The target is a DUF4920 domain-containing protein from the Bacteroidota/Chlorobiota group.

Target sequence: MKYIKFLPVIIFLFSFTALSQNDDMKKEGEKVEAKELADGILYGADINSDLKVLGVADIYNDTSAYVGKTVVLKGNMSELCRTGGCWTVLSDGTNNIRALTLHKFIMPKEMDITGKVAVVEGVFSIKEITEEQAKHFAEEAGTDPNLVKGPQKMYRILATGIKILK

Starting minibinder sequence: QPPELKYDKELDLATVKVNGKTYFINISQVYPEKIGGINILLVRAYYYDKKLKRFISIELGIQYEKDGKLTEEEMIQLAMQGIAEVLQ

All structures and binding effects described here were inferred by computation, and none was observed experimentally.

Round 1 tried L11Y/L70F, and predicted engagement of the target waned sharply. The binder's L11, in a loop, had nestled against target K127, I129, F137 and M154, whereas L70 had no regular partner. The variant could not be placed reliably. A bulkier, more polar tyrosine may fit that largely greasy patch poorly, though L70F could share the blame.

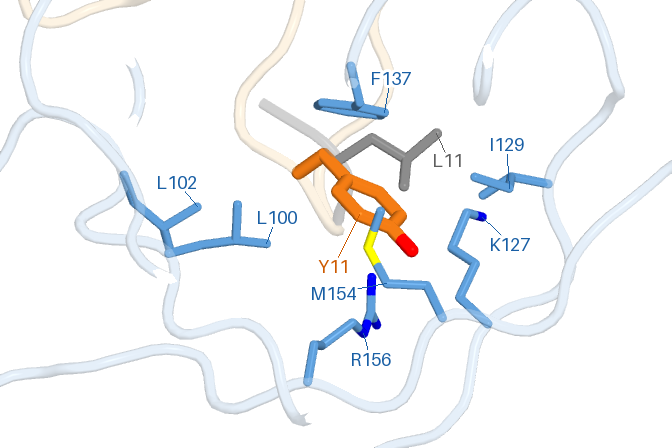
L11Y overlaid on the parent pose near target K127, I129, F137 and M154, with the old side chain gray, the new one orange and target residues blue. In every panel, a dashed line is a polar contact in that particular model; the text goes by what most predictions agree on, which may be fewer bonds.

For D8Y/E10D in round 2, the computed binding verdict was unfavorable. The binder's D8, on strand 1, had formed a salt bridge with target K127, and its loop neighbor E10 had bridged to both K127 and R156. No dependable complex emerged. Tyrosine removes one charge and aspartate shortens the reach of the other, so either could have loosened the hold on this basic pair.

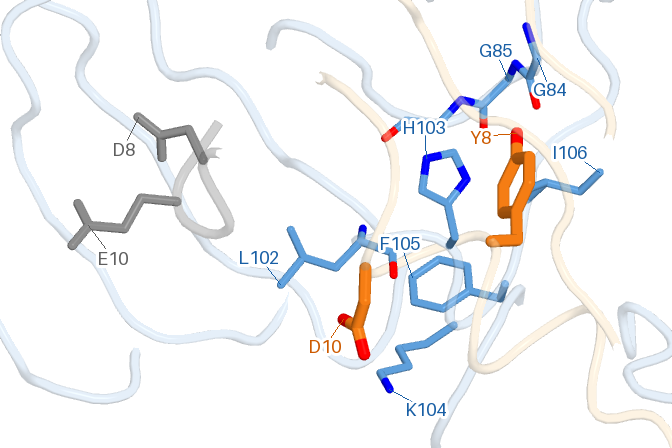
D8Y/E10D overlaid on the parent pose, with target L102, H103 and K104 among the residues drawn.

Under Q63N/E72N, in round 3, the modelled interface became neither appreciably stronger nor weaker. On binder strand 6, a main-chain hydrogen bond from Q63 to target L7 gave way to packing by N63. In the helix, N72 lost the salt bridge that E72 had made with target K104. The binder shifted and its Q29 met target E30. Neither lost bond looked essential, and the starting design remained the parent sequence.

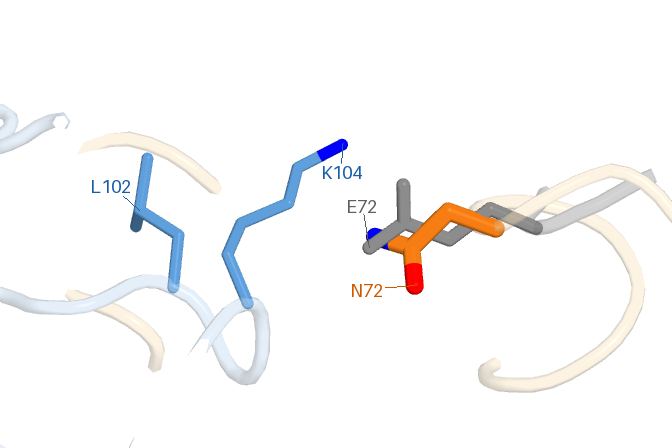
E72N beside target L102 and K104.

Round 4 introduced F24I/N26H/E59K, and predicted engagement intensified greatly. On binder strand 3, I24 kept the contacts with target E132 and H136 but lost Q133. In the following loop, N26 had hydrogen-bonded to target T83 and E140; H26 kept E140 and instead bonded to and lay against H103. K59, on strand 6, gave up the glutamate's contact with target L13. As the pose adjusted, the binder's own L13 reached target F137. Histidine offers both polar atoms and a flat packing face, which may have suited this site, but no mutation was tested alone. All three entered the parent sequence.

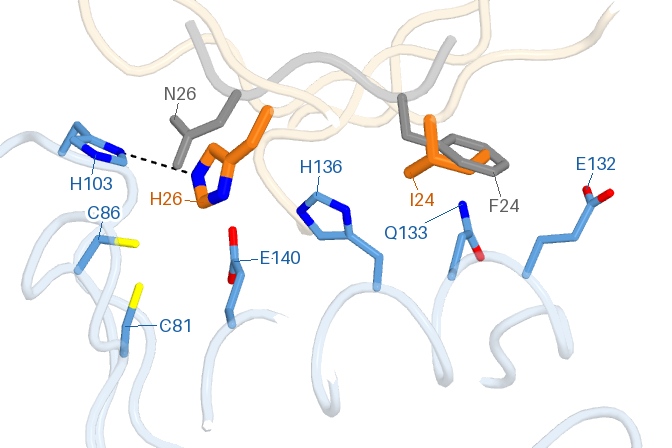
N26H and F24I with target H103, E132, Q133, H136 and E140.

Round 5 brought F55I/G61I, both on strand 6, and the predicted verdict was strongly unfavorable. The binder's F55 had spanned target T83, E139 and E140, but I55 reached only T83. I61 merely grazed target V9, I10 and I11. In the altered pose, binder L13 and I24 both lost target H136, and binder L11 lost F137. A branched side chain probably could not replace the broad ring, although added bulk at 61 may also have displaced the binder.

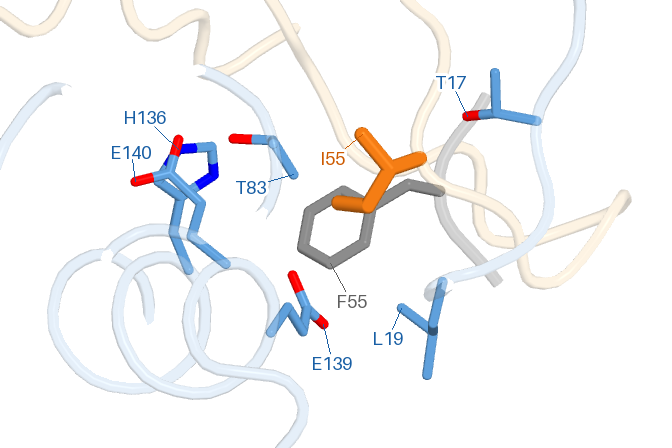
F55I with target T83, H136, E139 and E140.

With V30N/Y31Q/Q63Y in round 6, the interface was predicted to be much weaker, and no convincing pose was found. In the parent, binder V30 only brushed target E28, while Y31 and Q63 had no persistent partners. Lost contacts therefore do not explain the result; an effect on the binder's own fold is possible.

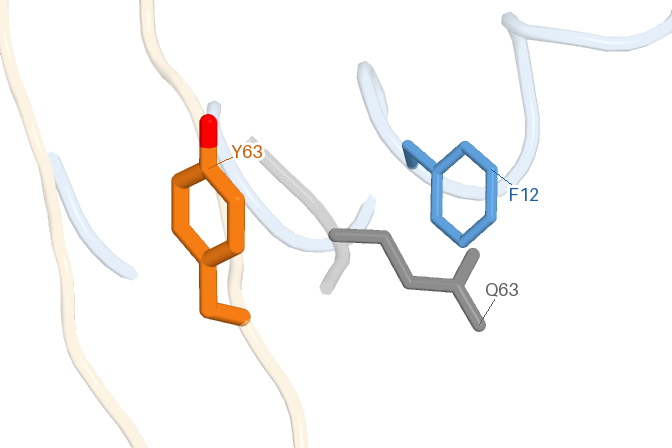
Q63Y overlaid on the parent pose near target F12.

Modelled engagement fell steeply for K9E/F55H/L60F in round 7. The binder's loop position 9 skimmed target L102 with either charge, and F60 found new packing on target T17 and A18. H55 hydrogen-bonded to target T83 and still lay against T83 and E139, but no longer covered E140. The binder moved, and its H26 exchanged target H103 for C86. A smaller, polar ring may be a poor substitute for phenylalanine, though the other mutations confound that reading.

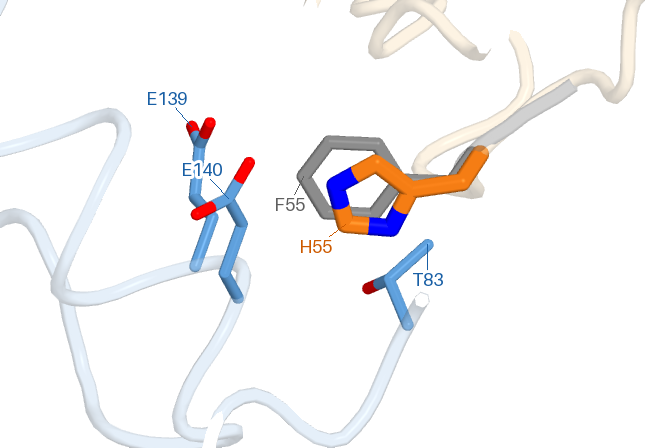
F55H near target T83, E139 and E140, with the old binder overlaid on the new pose.

The computed verdict on E10M/I40W, in round 8, was heavily unfavorable. Binder M10 packed along target K127, R156 and L158 and made a backbone hydrogen bond to R156, but both of the glutamate's salt bridges were gone. Position 40, on strand 5, had no lasting target contact before or after, and binder H26 lost its hydrogen bond to target H103. Extra packing apparently could not replace the charge, although a large tryptophan might also have strained the binder.

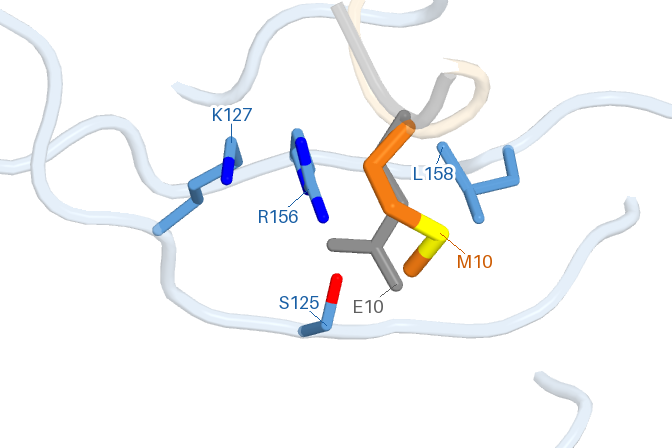
E10M with target S125, K127, R156 and L158.

Under F55L/Q63L, in round 9, the predicted interface became far weaker, with no trustworthy placement. Binder Q63 had lacked a regular partner, so the more evident loss was the F55 ring over target T83, E139 and E140. Isoleucine, histidine and leucine had now all fared badly at 55, always alongside other mutations, suggesting that hydrophobicity or a ring alone was not enough.

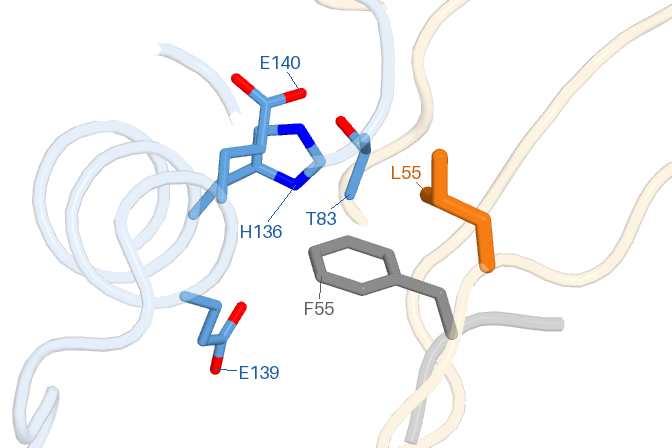
F55L overlaid on the parent pose near target T83, H136, E139 and E140.

Round 10 tested D8N/Y46W, and expected engagement dropped sharply. The binder's D8 had paired with target K127, while Y46, on strand 5, had rested on target T83 and E140 and hydrogen-bonded to the latter. The variant had no well-defined pose. Asparagine keeps the size of aspartate without its charge, and tryptophan trades the hydroxyl for bulk, so each plausibly removed a polar anchor.

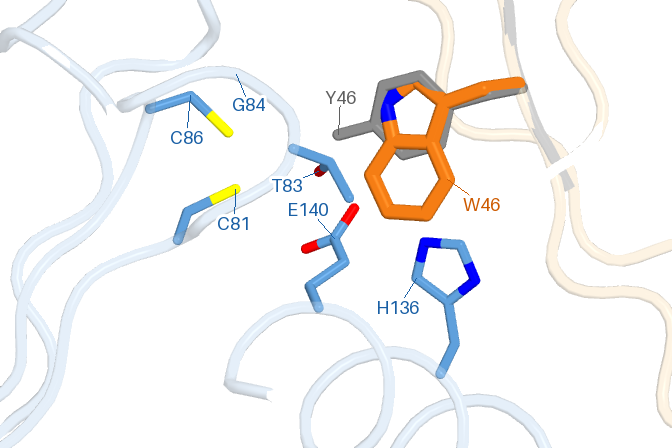
Y46W overlaid on the parent pose near target T83, H136 and E140.

For I24F/L42F in round 11, the predicted verdict was favorable. Restoring the binder's original F24 recovered target Q133 alongside E132 and H136, and F42, on strand 5, lay against target M25 as leucine had. The pose shifted: binder T22 hydrogen-bonded to target E132, binder R44 formed a salt bridge with target D24, and binder I27 settled on target H103 as H26 left it. Broader coverage of the target helix may have helped, which would mean round 4 had succeeded despite F24I. Both mutations were carried forward.

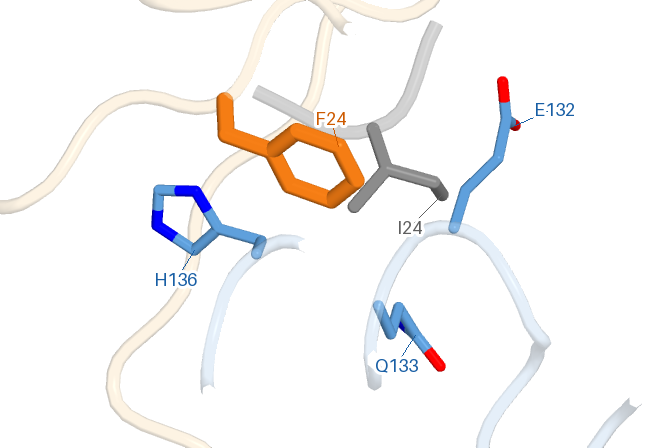
I24F with target E132, Q133 and H136, the old binder overlaid on the new pose.

With S28L/V30I/Y48Q in round 12, the modelled interface weakened greatly. Two binder loop positions gained packing, L28 on target H103 and I30 on target M25. On strand 5, however, Y48 had leaned on target K135 and hydrogen-bonded to N146, and Q48 touched only E139. Binder I27 also lost target H103, and binder L11 lost I129. Removing the tyrosine may have been costly, or L28 may have crowded out its neighbor.

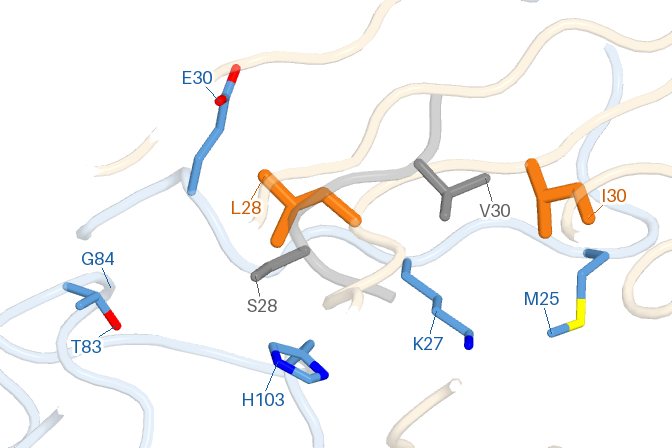
S28L and V30I with target M25, K27, E30, T83 and H103.

Predicted engagement waned markedly for S28L/K59E/E85K in round 13. This time binder L28 only skirted target G84 and H103. K59 had come to lie on target F14 and M25; E59 kept F14, adding a main-chain hydrogen bond, but lost M25. K85, in the binder helix, picked up target I11. The repositioned binder lost its T22 bond to target E132 and its R44 bridge to target D24. An acid at 59 might be unwelcome near target D23 and D24, but S28L was common to this setback and the preceding one.

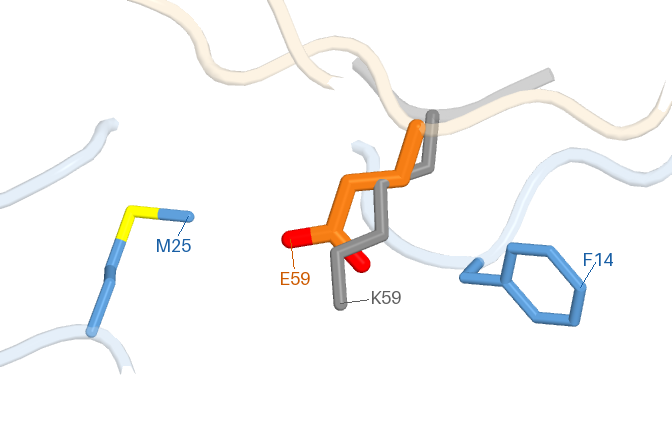
K59E with target F14 and M25, the old binder overlaid on the new pose.

Round 14 combined Q29E/Y48S/K53Y, and the computed verdict was strongly unfavorable, without a credible pose. Binder Q29 had rested on target T83, Y48 had engaged target K135 and N146, and K53 had made a backbone hydrogen bond to N146. Serine, like glutamine earlier, lacks the tyrosine's flat face, which again hinted that the ring mattered. A new negative charge at 29, facing an acid-rich region, could also have hurt.

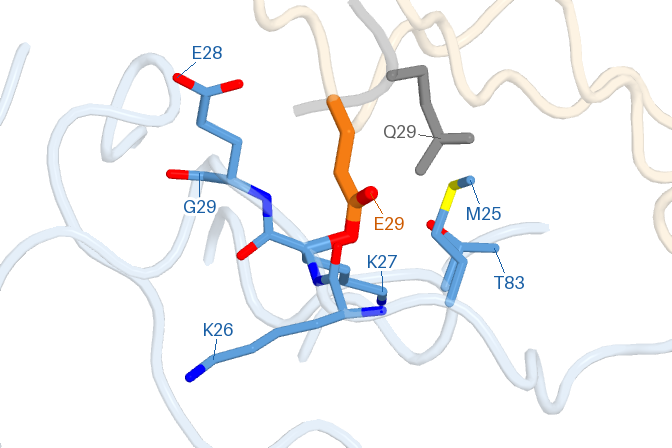
Q29E with target M25, K27, E28 and T83.

Under V30I/E72K, in round 15, the predicted interface became stronger. Binder position 30 had no consistent target contact with either side chain, and 72 only grazed target H103 with either charge. Elsewhere, binder D12 gained a hydrogen bond to the backbone of target H103 and binder E85 replaced L78 against target F6, while binder K59 lost target M25. These contacts do not readily explain the gain, particularly as the D12 bond had also appeared in rounds 5 and 7. Both mutations joined the parent sequence, making V30I an unlikely culprit in round 12.

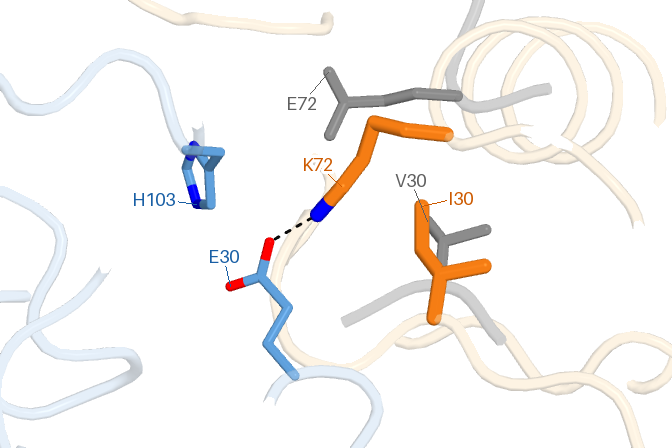
E72K and V30I with target E30 and H103.

Round 16 tried I27P/G61Y, and modelled engagement fell away steeply, leaving no reliable complex. Binder I27 had packed against target H103, and G61 had lain just within reach of target V9 and I10. Proline restricts the loop and removes a backbone amide hydrogen, while tyrosine, like isoleucine before it, adds bulk where there may be little room. Either could account for the loss.

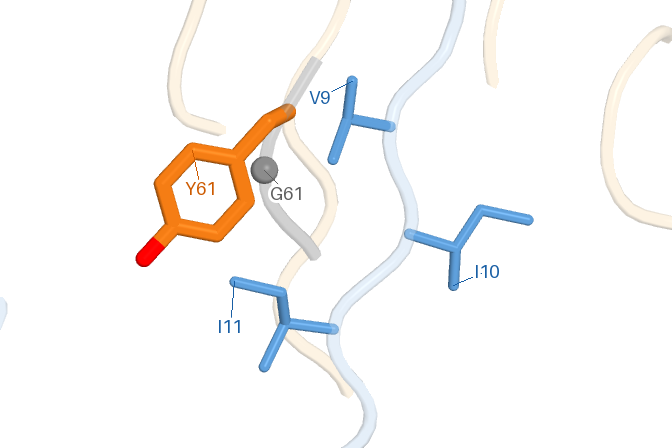
G61Y overlaid on the parent pose near target V9, I10 and I11.

The best design was the round 15 variant, which differed from the start by N26H/V30I/L42F/E59K/E72K. It was predicted to bind far better than the starting design, with a confidently modelled interface.

Final sequence: QPPELKYDKELDLATVKVNGKTYFIHISQIYPEKIGGINILFVRAYYYDKKLKRFISIKLGIQYEKDGKLTKEEMIQLAMQGIAEVLQ

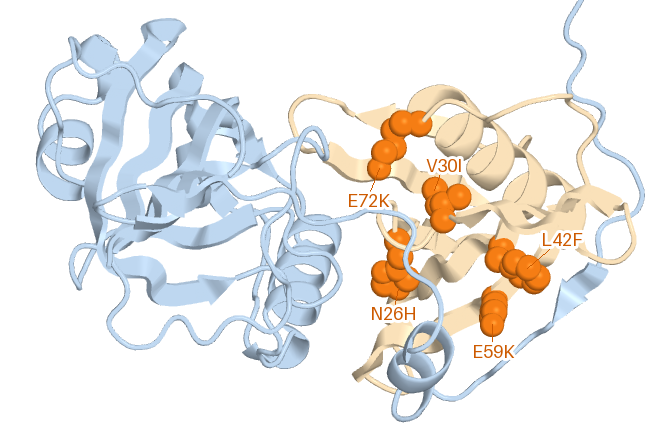
The whole final complex, with the target pale blue, the binder pale orange and side chains that differ from the start as orange spheres.

The predictions favor a binder that meets target K127 and R156 with acids, as D8 and E10 did, and sets a leucine at 11 against target I129 and M154. They favor broad coverage of the target helix from E132 to E139 by binder L13, F24, Y46, Y48 and F55, with the tyrosines also hydrogen-bonding to target H136 and N146. Binder D12 and I27 held target H103, and binder R44 and E33 supplied complementary charges for target D23, D24 and K27. The binder's H26 ended up against target T83, and its helix lay along target I4 and F6.

Because mutations always came in groups, the warnings are inferences too. The predictions argue against neutralizing or shortening the acids at 8 and 10, replacing the aromatics at 46, 48 and 55, enlarging L11, S28 or G61, and putting proline at 27. New contacts were seldom enough when established salt bridges or aromatic packing were lost along the way.